# Mutating a minibinder against a DUF3081 family protein

A phenylalanine on a target loop marks this binding site, which also includes other aromatic loop residues and the face of a helix. The target is a DUF3081 family protein from Gammaproteobacteria, and the binder is a helical, 66-residue minibinder. Every structure and outcome here is a computed prediction, and none is a binding measurement.

Target sequence: MSLSQLNHDPKLDVMKALRVFNHVMDHGDKEGDVRHFMGLSASTDFDGYTMYLNSHHAKLTVFFHNKYQLEFAKAEELDEFYTLLDRVAEVM

Starting binder: SMRDIYRALIREEAQRKGLDLSPGEIEEVVNILAALGASTEQNMLLVVFIRVRKIEERHEAAAANQ

The two are predicted to dock like this:
């Protein structure tokens, strides 16, 4: 089974993802440089202005210059990631 | 102006966190946003979230040393 990558998905609300990232960084359980909250893990590359937001099976990377990358093995894993974003957004 | 937009976003984020930023700290982030040419909401929020958090960490480190 191959790993899939997308750099555009109309189902992704990037602004919601950024706000969820910020919430996870604020309220998540710290483990080194990573924060964990409600099934999501958040971290950042300070020097590159890059944010990382992951579930167990999918990874979102947001880059400066209005770009992002999604990594996942199958569509169900990406849909799970979007569900987790929505769950965190509901408690913000 | 773009700088006024930057200040509004920075103040909004600081207020959300309950963080008291000095005028100098606000201008620090404004100058970074301007130097990067941040003009889309995505780019502006990415920078604001990272940089305001860094200032918050400086405040926390300073408080721990007192």
């Amino acid at each position: 089974m191959s790993l899939s990558q997308l750099n555009h998905d109309p189902k992704l609300d990037v602004m919601k993802a950024l706000r969820v990232f910020n919430h996870v960084m604020d309220h998540g359980d710290k483990e080194g440089d990573v924060r964990h909250f409600m099934g999501l893990s958040a971290s950042t590359d300070f020097d590159g202005y890059t944010m990382y937001l992951n579930s167990h099976h999918a990874k979102l990377t947001v880059f400066f210059h209005n770009k992002y990358q999604l990594e996942f093995a199958k569509a169900e894993e990406l849909d799970e990631f979007y569900t987790l974003l929505d769950r965190v957004a509901e408690v913000m | 102006s773009m700088r006024d937009i930057y200040r509004a976003l920075i103040r909004e984020e600081a207020q959300r966190k309950g963080l008291d930023l000095s005028p100098g700290e606000i201008e620090e982030v404004v100058n970074i946003l301007a130097a990067l040419g941040a003009s889309t909401e995505q780019n502006m929020l990415l920078v604001v979230f990272i940089r305001v958090r860094k200032i918050e960490e400086r405040h926390e480190a300073a408080a721990a040393n007192q």

Each step mutates the incumbent, the best design so far, and is compared with it. Residues belong to the binder unless assigned to the target.

## Step 1: Aspartate in place of Leu46, methionine in place of Phe49

On helix 3, Leu46 touches target Tyr49, Met51 and Phe64, while Phe49 touches target Leu18, Arg19 and Asn22. With both mutations, the binder is predicted to bind far less tightly. No reliable pose emerges. Burying a charge is a plausible cause, though neither mutation is isolated.

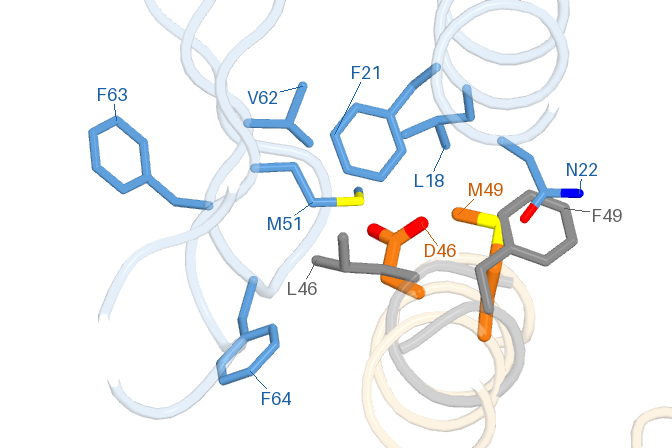
Asp46 and Met49 among target Leu18, Phe21, Asn22, Met51 and Phe64, with old side chains gray, new ones orange and target residues blue. Here and below, any dashes link polar atoms that lie close in one sampled model; only those that persist from model to model count as bonds in the text.

## Step 2: Arginine in place of Glu13, tyrosine in place of Arg51

Glu13, on helix 1, hydrogen-bonds to target Asn22 near target Asp26; Arg51, on helix 3, hydrogen-bonds to and rests against target Tyr49. The predicted effect on binding is strongly detrimental. Arg13 gains a salt bridge to target Asp26, but Arg16 loses its own and Thr40 releases target Asn66, perhaps outweighing the gain.

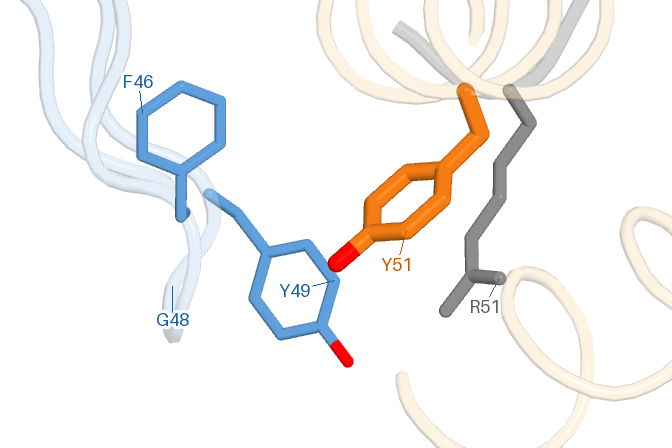
Tyrosine in place of Arg51, with target Phe46, Gly48 and Tyr49.

## Step 3: Tyrosine in place of Arg51

Arg51, the partner of target Tyr49, now changes alone. The variant is expected to bind about as well. Tyrosine keeps the packing without the hydrogen bond, suggesting that the previous loss involves Arg13.

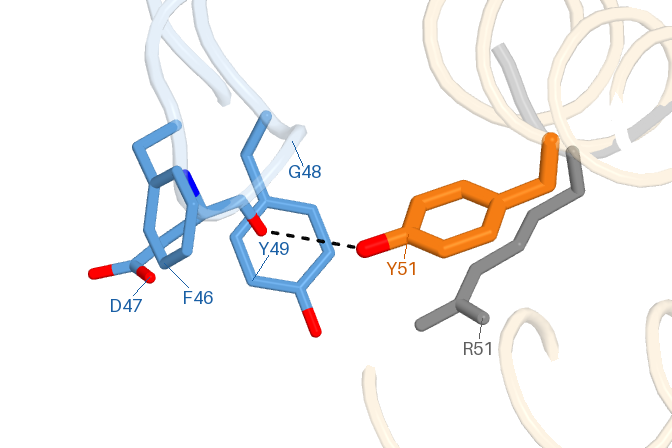
Tyrosine in place of Arg51, with target Phe46, Asp47, Gly48 and Tyr49.

## Step 4: Serine in place of Glu13, glutamine in place of Thr40

Glu13 hydrogen-bonds to target Asn22, and loop residue Thr40 to target Asn66. With these mutations, modelled binding is about as tight. Ser13 makes no lasting contact while Gln40 keeps the loop's bond, so Glu13 seems dispensable.

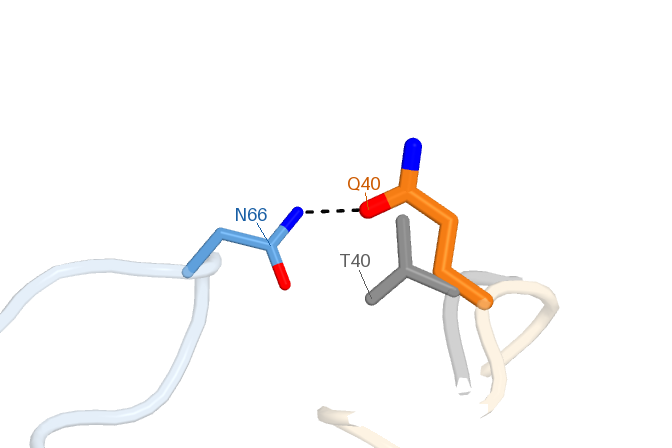
Glutamine in place of Thr40, with target Asn66.

## Step 5: Asparagine in place of Lys17, proline in place of Asn43

Lys17, on helix 1, pairs with target Asp26. Asn43, early in helix 3, touches target Phe64 and hydrogen-bonds to the backbone of target His65 and Asn66. The computed effect is severely detrimental, leaving no dependable pose. Proline cannot make those bonds and asparagine cannot form the salt bridge; either loss could matter.

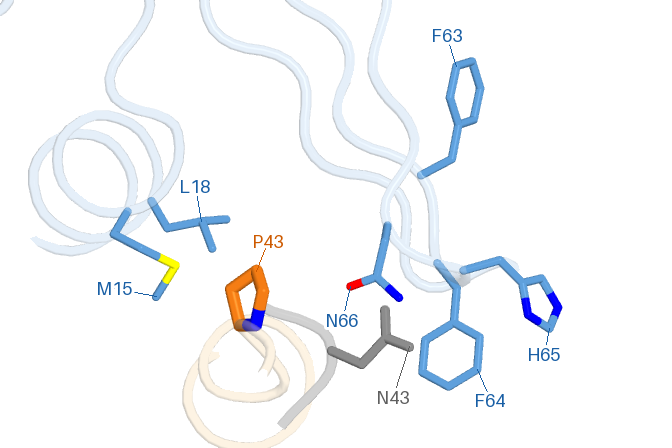
Proline in place of Asn43, overlaid on the earlier pose, with target Phe64, His65 and Asn66.

## Step 6: Isoleucine in place of Arg51

Arg51 leans on and hydrogen-bonds to target Tyr49. This variant is predicted to be about as able to bind. Isoleucine retains only the packing, again suggesting that the bond adds little.

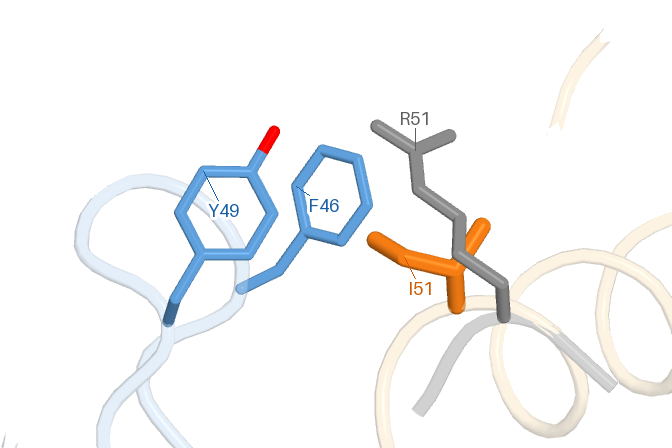
Isoleucine in place of Arg51, with target Phe46 and Tyr49.

## Step 7: Arginine in place of Phe49

Phe49 lies against the target helix at Leu18, Arg19 and Asn22. With arginine, predicted binding is far weaker, and the binder cannot be placed with confidence. A positive charge probably suits neither the target's leucine nor its arginine.

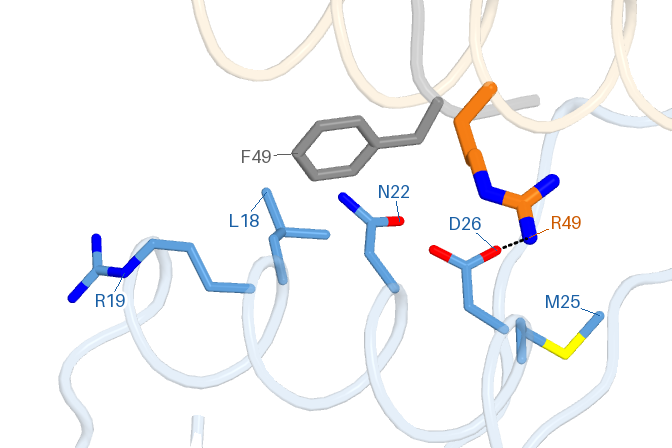
Arginine in place of Phe49, with target Leu18, Arg19 and Asn22.

## Step 8: Phenylalanine in place of Leu36

From helix 2, Leu36 meets target Tyr49 and Phe64. The modelled effect on binding is neutral. Phenylalanine touches both rings too, apparently doing the same hydrophobic job.

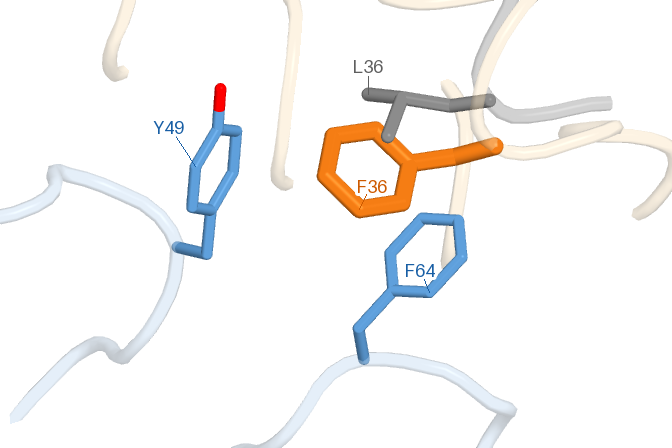
Phenylalanine in place of Leu36, with target Tyr49 and Phe64.

## Step 9: Arginine in place of Gln42

Gln42, on helix 3, contacts target Val14, Leu18 and Asn66. The variant is expected to bind about equally well. Arginine preserves these contacts, probably through its aliphatic stem, and adds a hydrogen bond to the target's Asn66 backbone without evident benefit.

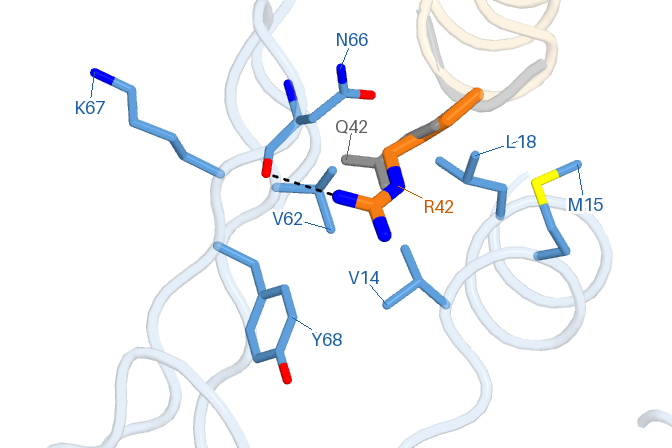
Arginine in place of Gln42, with target Val14, Leu18 and Asn66.

## Step 10: Valine in place of Leu36

Leu36 sits against target Tyr49 and Phe64. With valine, the binder is predicted to hold about as tightly. Both contacts survive, so the size of this hydrophobic side chain seems flexible.

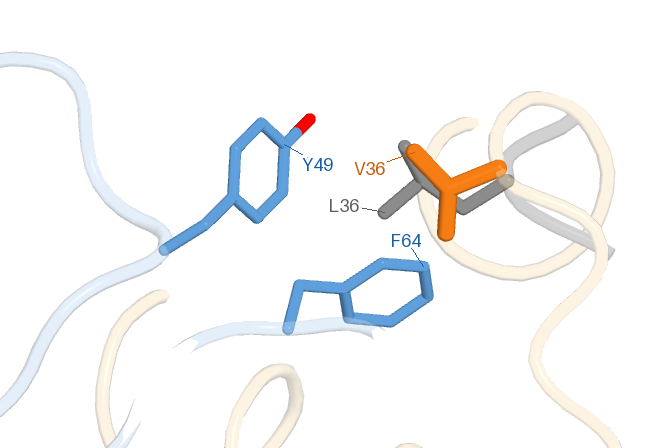
Valine in place of Leu36, with target Tyr49 and Phe64.

## Step 11: Arginine in place of Lys17, serine in place of Val47

Lys17 pairs with target Asp26, and Val47, on helix 3, touches target Tyr49 and Phe64. The predicted effect is strongly detrimental. Arg17 keeps the salt bridge, but Ser47 only grazes target Phe64, and Leu46 loses both rings. Lost hydrophobic packing is the likelier cause, though it is not tested separately.

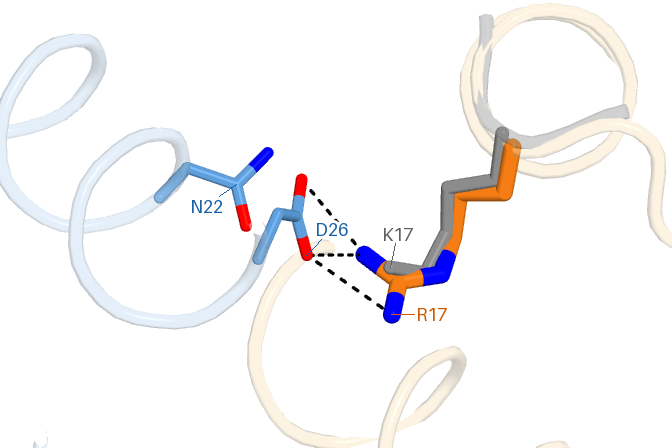
Arginine in place of Lys17, with target Asn22 and Asp26.

## Step 12: Valine in place of Ile26, arginine in place of Lys54

Neither Ile26, on helix 2, nor Lys54, on helix 3, touches the target consistently. The variant is predicted to bind better, and it replaces the starting design as incumbent. Val26 still makes no steady contact, whereas Arg54 hydrogen-bonds to the backbone of target Asp45 and Phe46. Ala38 also settles against target Phe64. Arginine's branched donor group may anchor the target loop, but the two mutations share the credit.

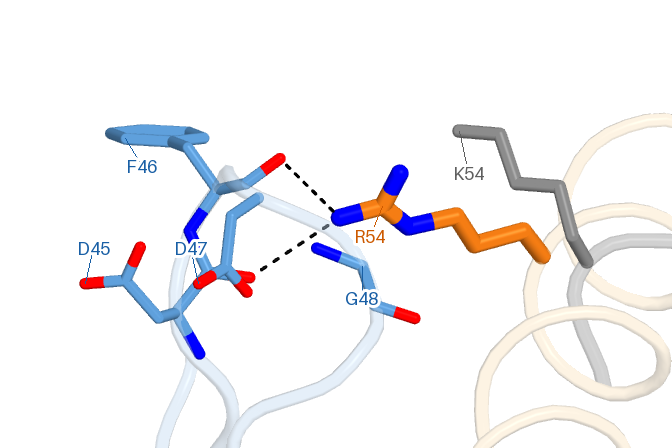
Arginine in place of Lys54, with target Asp45, Phe46, Asp47 and Gly48.

## Step 13: Proline in place of Leu36

Leu36 still contacts target Tyr49 and Phe64. With proline, modelled binding is weaker. Unlike phenylalanine and valine, proline loses both contacts, and it may also distort helix 2.

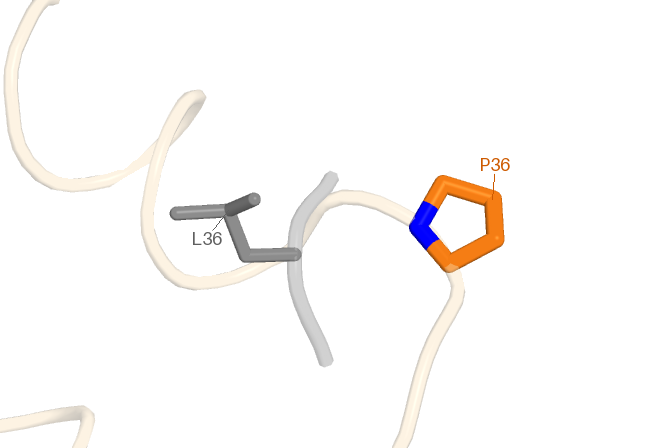
Proline in place of Leu36, with the old binder overlaid on the new pose.

## Step 14: Serine in place of Phe49

Phe49 now rests on target Leu18 and Asn22. The computed effect is highly detrimental. Serine merely brushes target Phe21 and Asn22. Together with step 7, this suggests a need for nonpolar bulk.

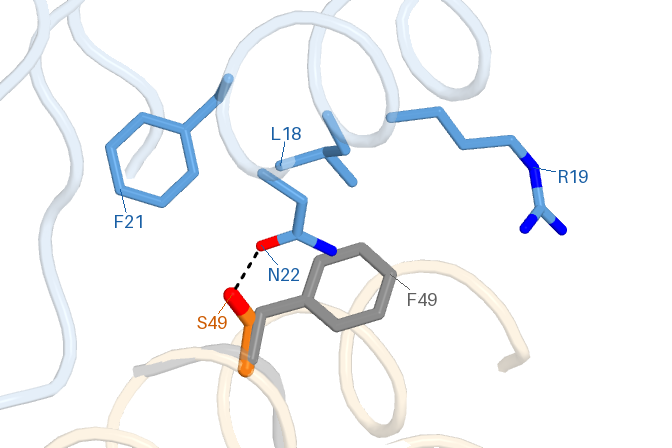
Serine in place of Phe49, with target Leu18, Arg19, Phe21 and Asn22.

## Step 15: Glutamate in place of Ala38

Ala38, in the loop before helix 3, touches target Phe64. The variant is expected to be far less able to bind. Glutamate still reaches the ring, but a charge there is probably costly to strip of water.

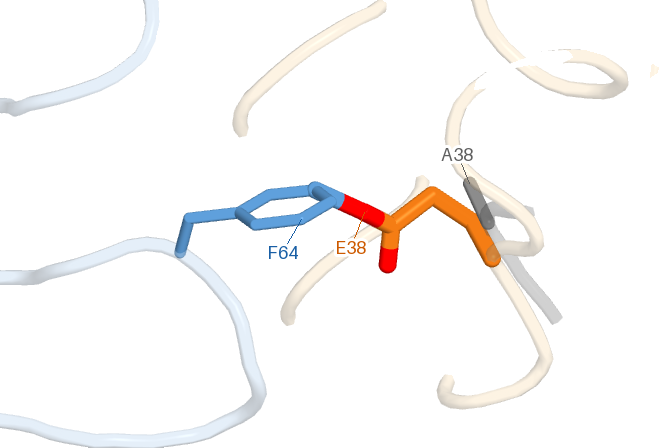
Glutamate in place of Ala38, with target Phe64.

## Step 16: Glycine in place of Ala38

Ala38 offers target Phe64 a small nonpolar surface. With glycine, the binder is predicted to bind less tightly. The contact disappears, suggesting that even a methyl group counts; added loop flexibility may contribute.

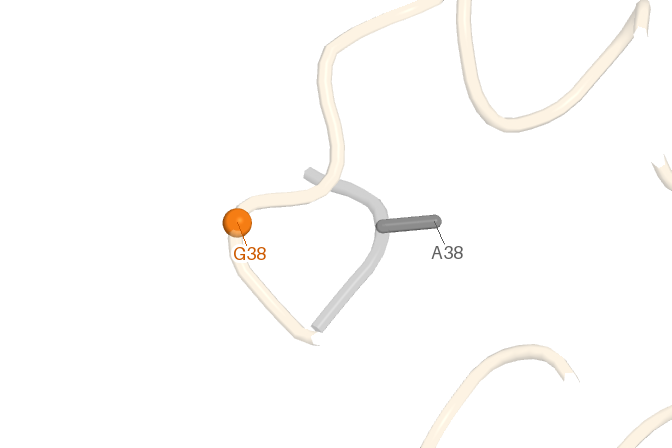
Glycine in place of Ala38, with the old binder overlaid on the new pose.

## Step 17: Asparagine in place of Arg51

In this incumbent, Arg51 touches target Gly48 and hydrogen-bonds to the backbone of target Asp47 and Gly48. The predicted effect is favorable, and Asn51 is carried forward. It keeps only the bond to target Gly48, so the contacts do not explain the gain. Nor does charge removal alone, since tyrosine and isoleucine make little difference in the starting design.

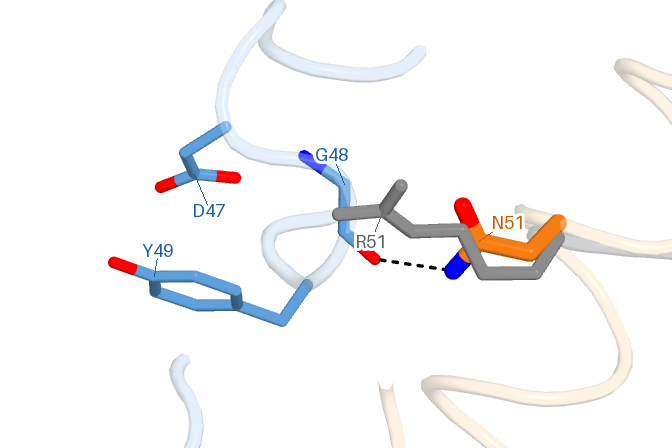
Asparagine in place of Arg51, with target Asp47, Gly48 and Tyr49.

## Step 18: Valine in place of Thr40, lysine in place of Glu41

Thr40 hydrogen-bonds to target Asn66; Glu41, on helix 3, touches target Met15 and pairs with target Arg19. The variant is expected to bind far less well. Val40 touches target Asn66 without bonding, and Lys41 loses both partners. The missing bond and the charge reversal may each contribute.

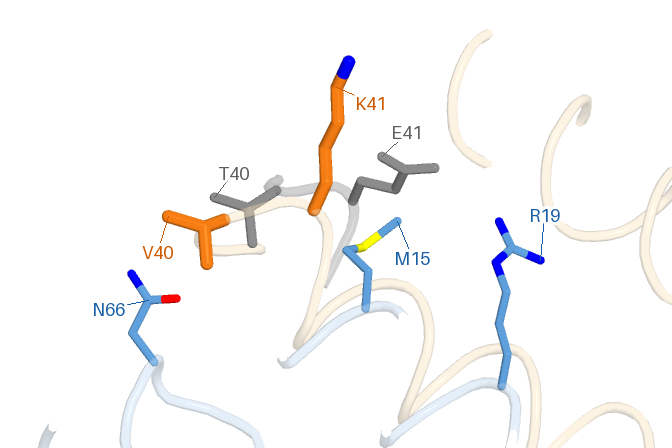
Val40 and Lys41, with target Met15, Arg19 and Asn66.

## Step 19: Aspartate in place of Asn43, isoleucine in place of Arg53

Asn43 touches target Phe64 and bonds to the backbone of target His65 and Asn66. Arg53, on helix 3, now touches only target Met25. With both mutations, predicted binding is tighter, and both are kept. Asp43 retains asparagine's contacts and adds packing against target His65, while Ile53 reaches target Phe21 as well as Met25. A carboxylate suits backbone NH groups and isoleucine suits a nonpolar patch, so either may help.

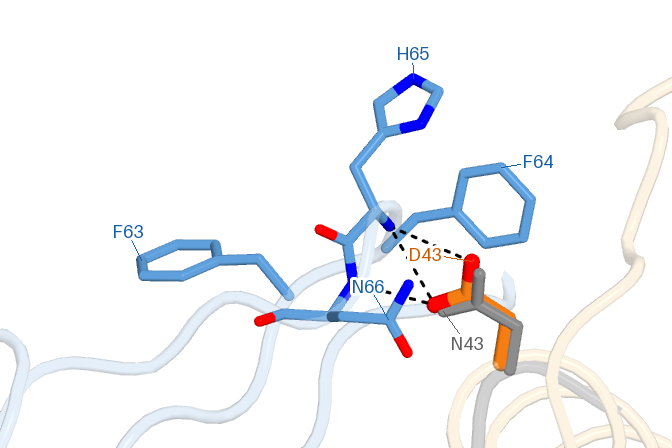
Aspartate in place of Asn43, with target Phe63, Phe64, His65 and Asn66.

## The final design

The best design carries Val26, Asp43, Asn51, Ile53 and Arg54. It is predicted to bind far better than the start, with a confidently modelled interface.

Final binder: SMRDIYRALIREEAQRKGLDLSPGEVEEVVNILAALGASTEQDMLLVVFINVIRIEERHEAAAANQ

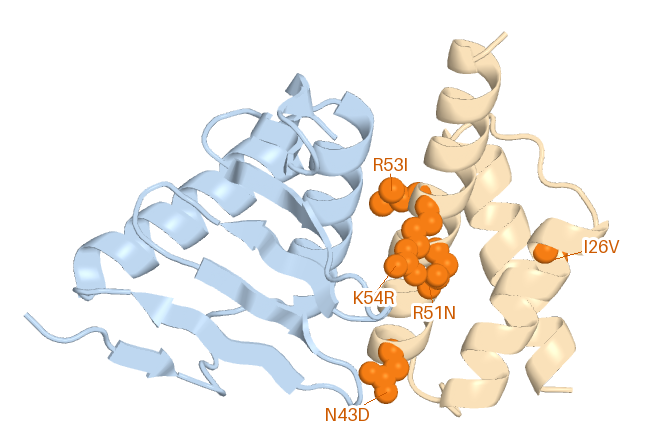
The final complex, with the target pale blue, the binder pale orange and mutated side chains as orange spheres.

## What this target wants

The predictions favor a hydrophobic face on helix 3: Leu46 and Ile50 against target Tyr49 and Met51, bulky Phe49 against target Leu18, and Ile53 against target Phe21 and Met25. Around target Phe64, they favor Val47, a small nonpolar Ala38, and leucine, valine or phenylalanine at position 36.

At the rim, the favored design bonds to target loop backbones through Asp43, Asn51 and Arg54, and to target Asn66 through Thr40. Glu41 complements target Arg19, while Arg16 and Lys17 complement target Asp26.

The predictions disfavor charged or small polar residues at binder position 49, glutamate or glycine at 38, and proline at 36. Paired mutations also warn, less conclusively, against arginine at 13, proline at 43, polar residues at 46 or 47, and charge reversal at 41.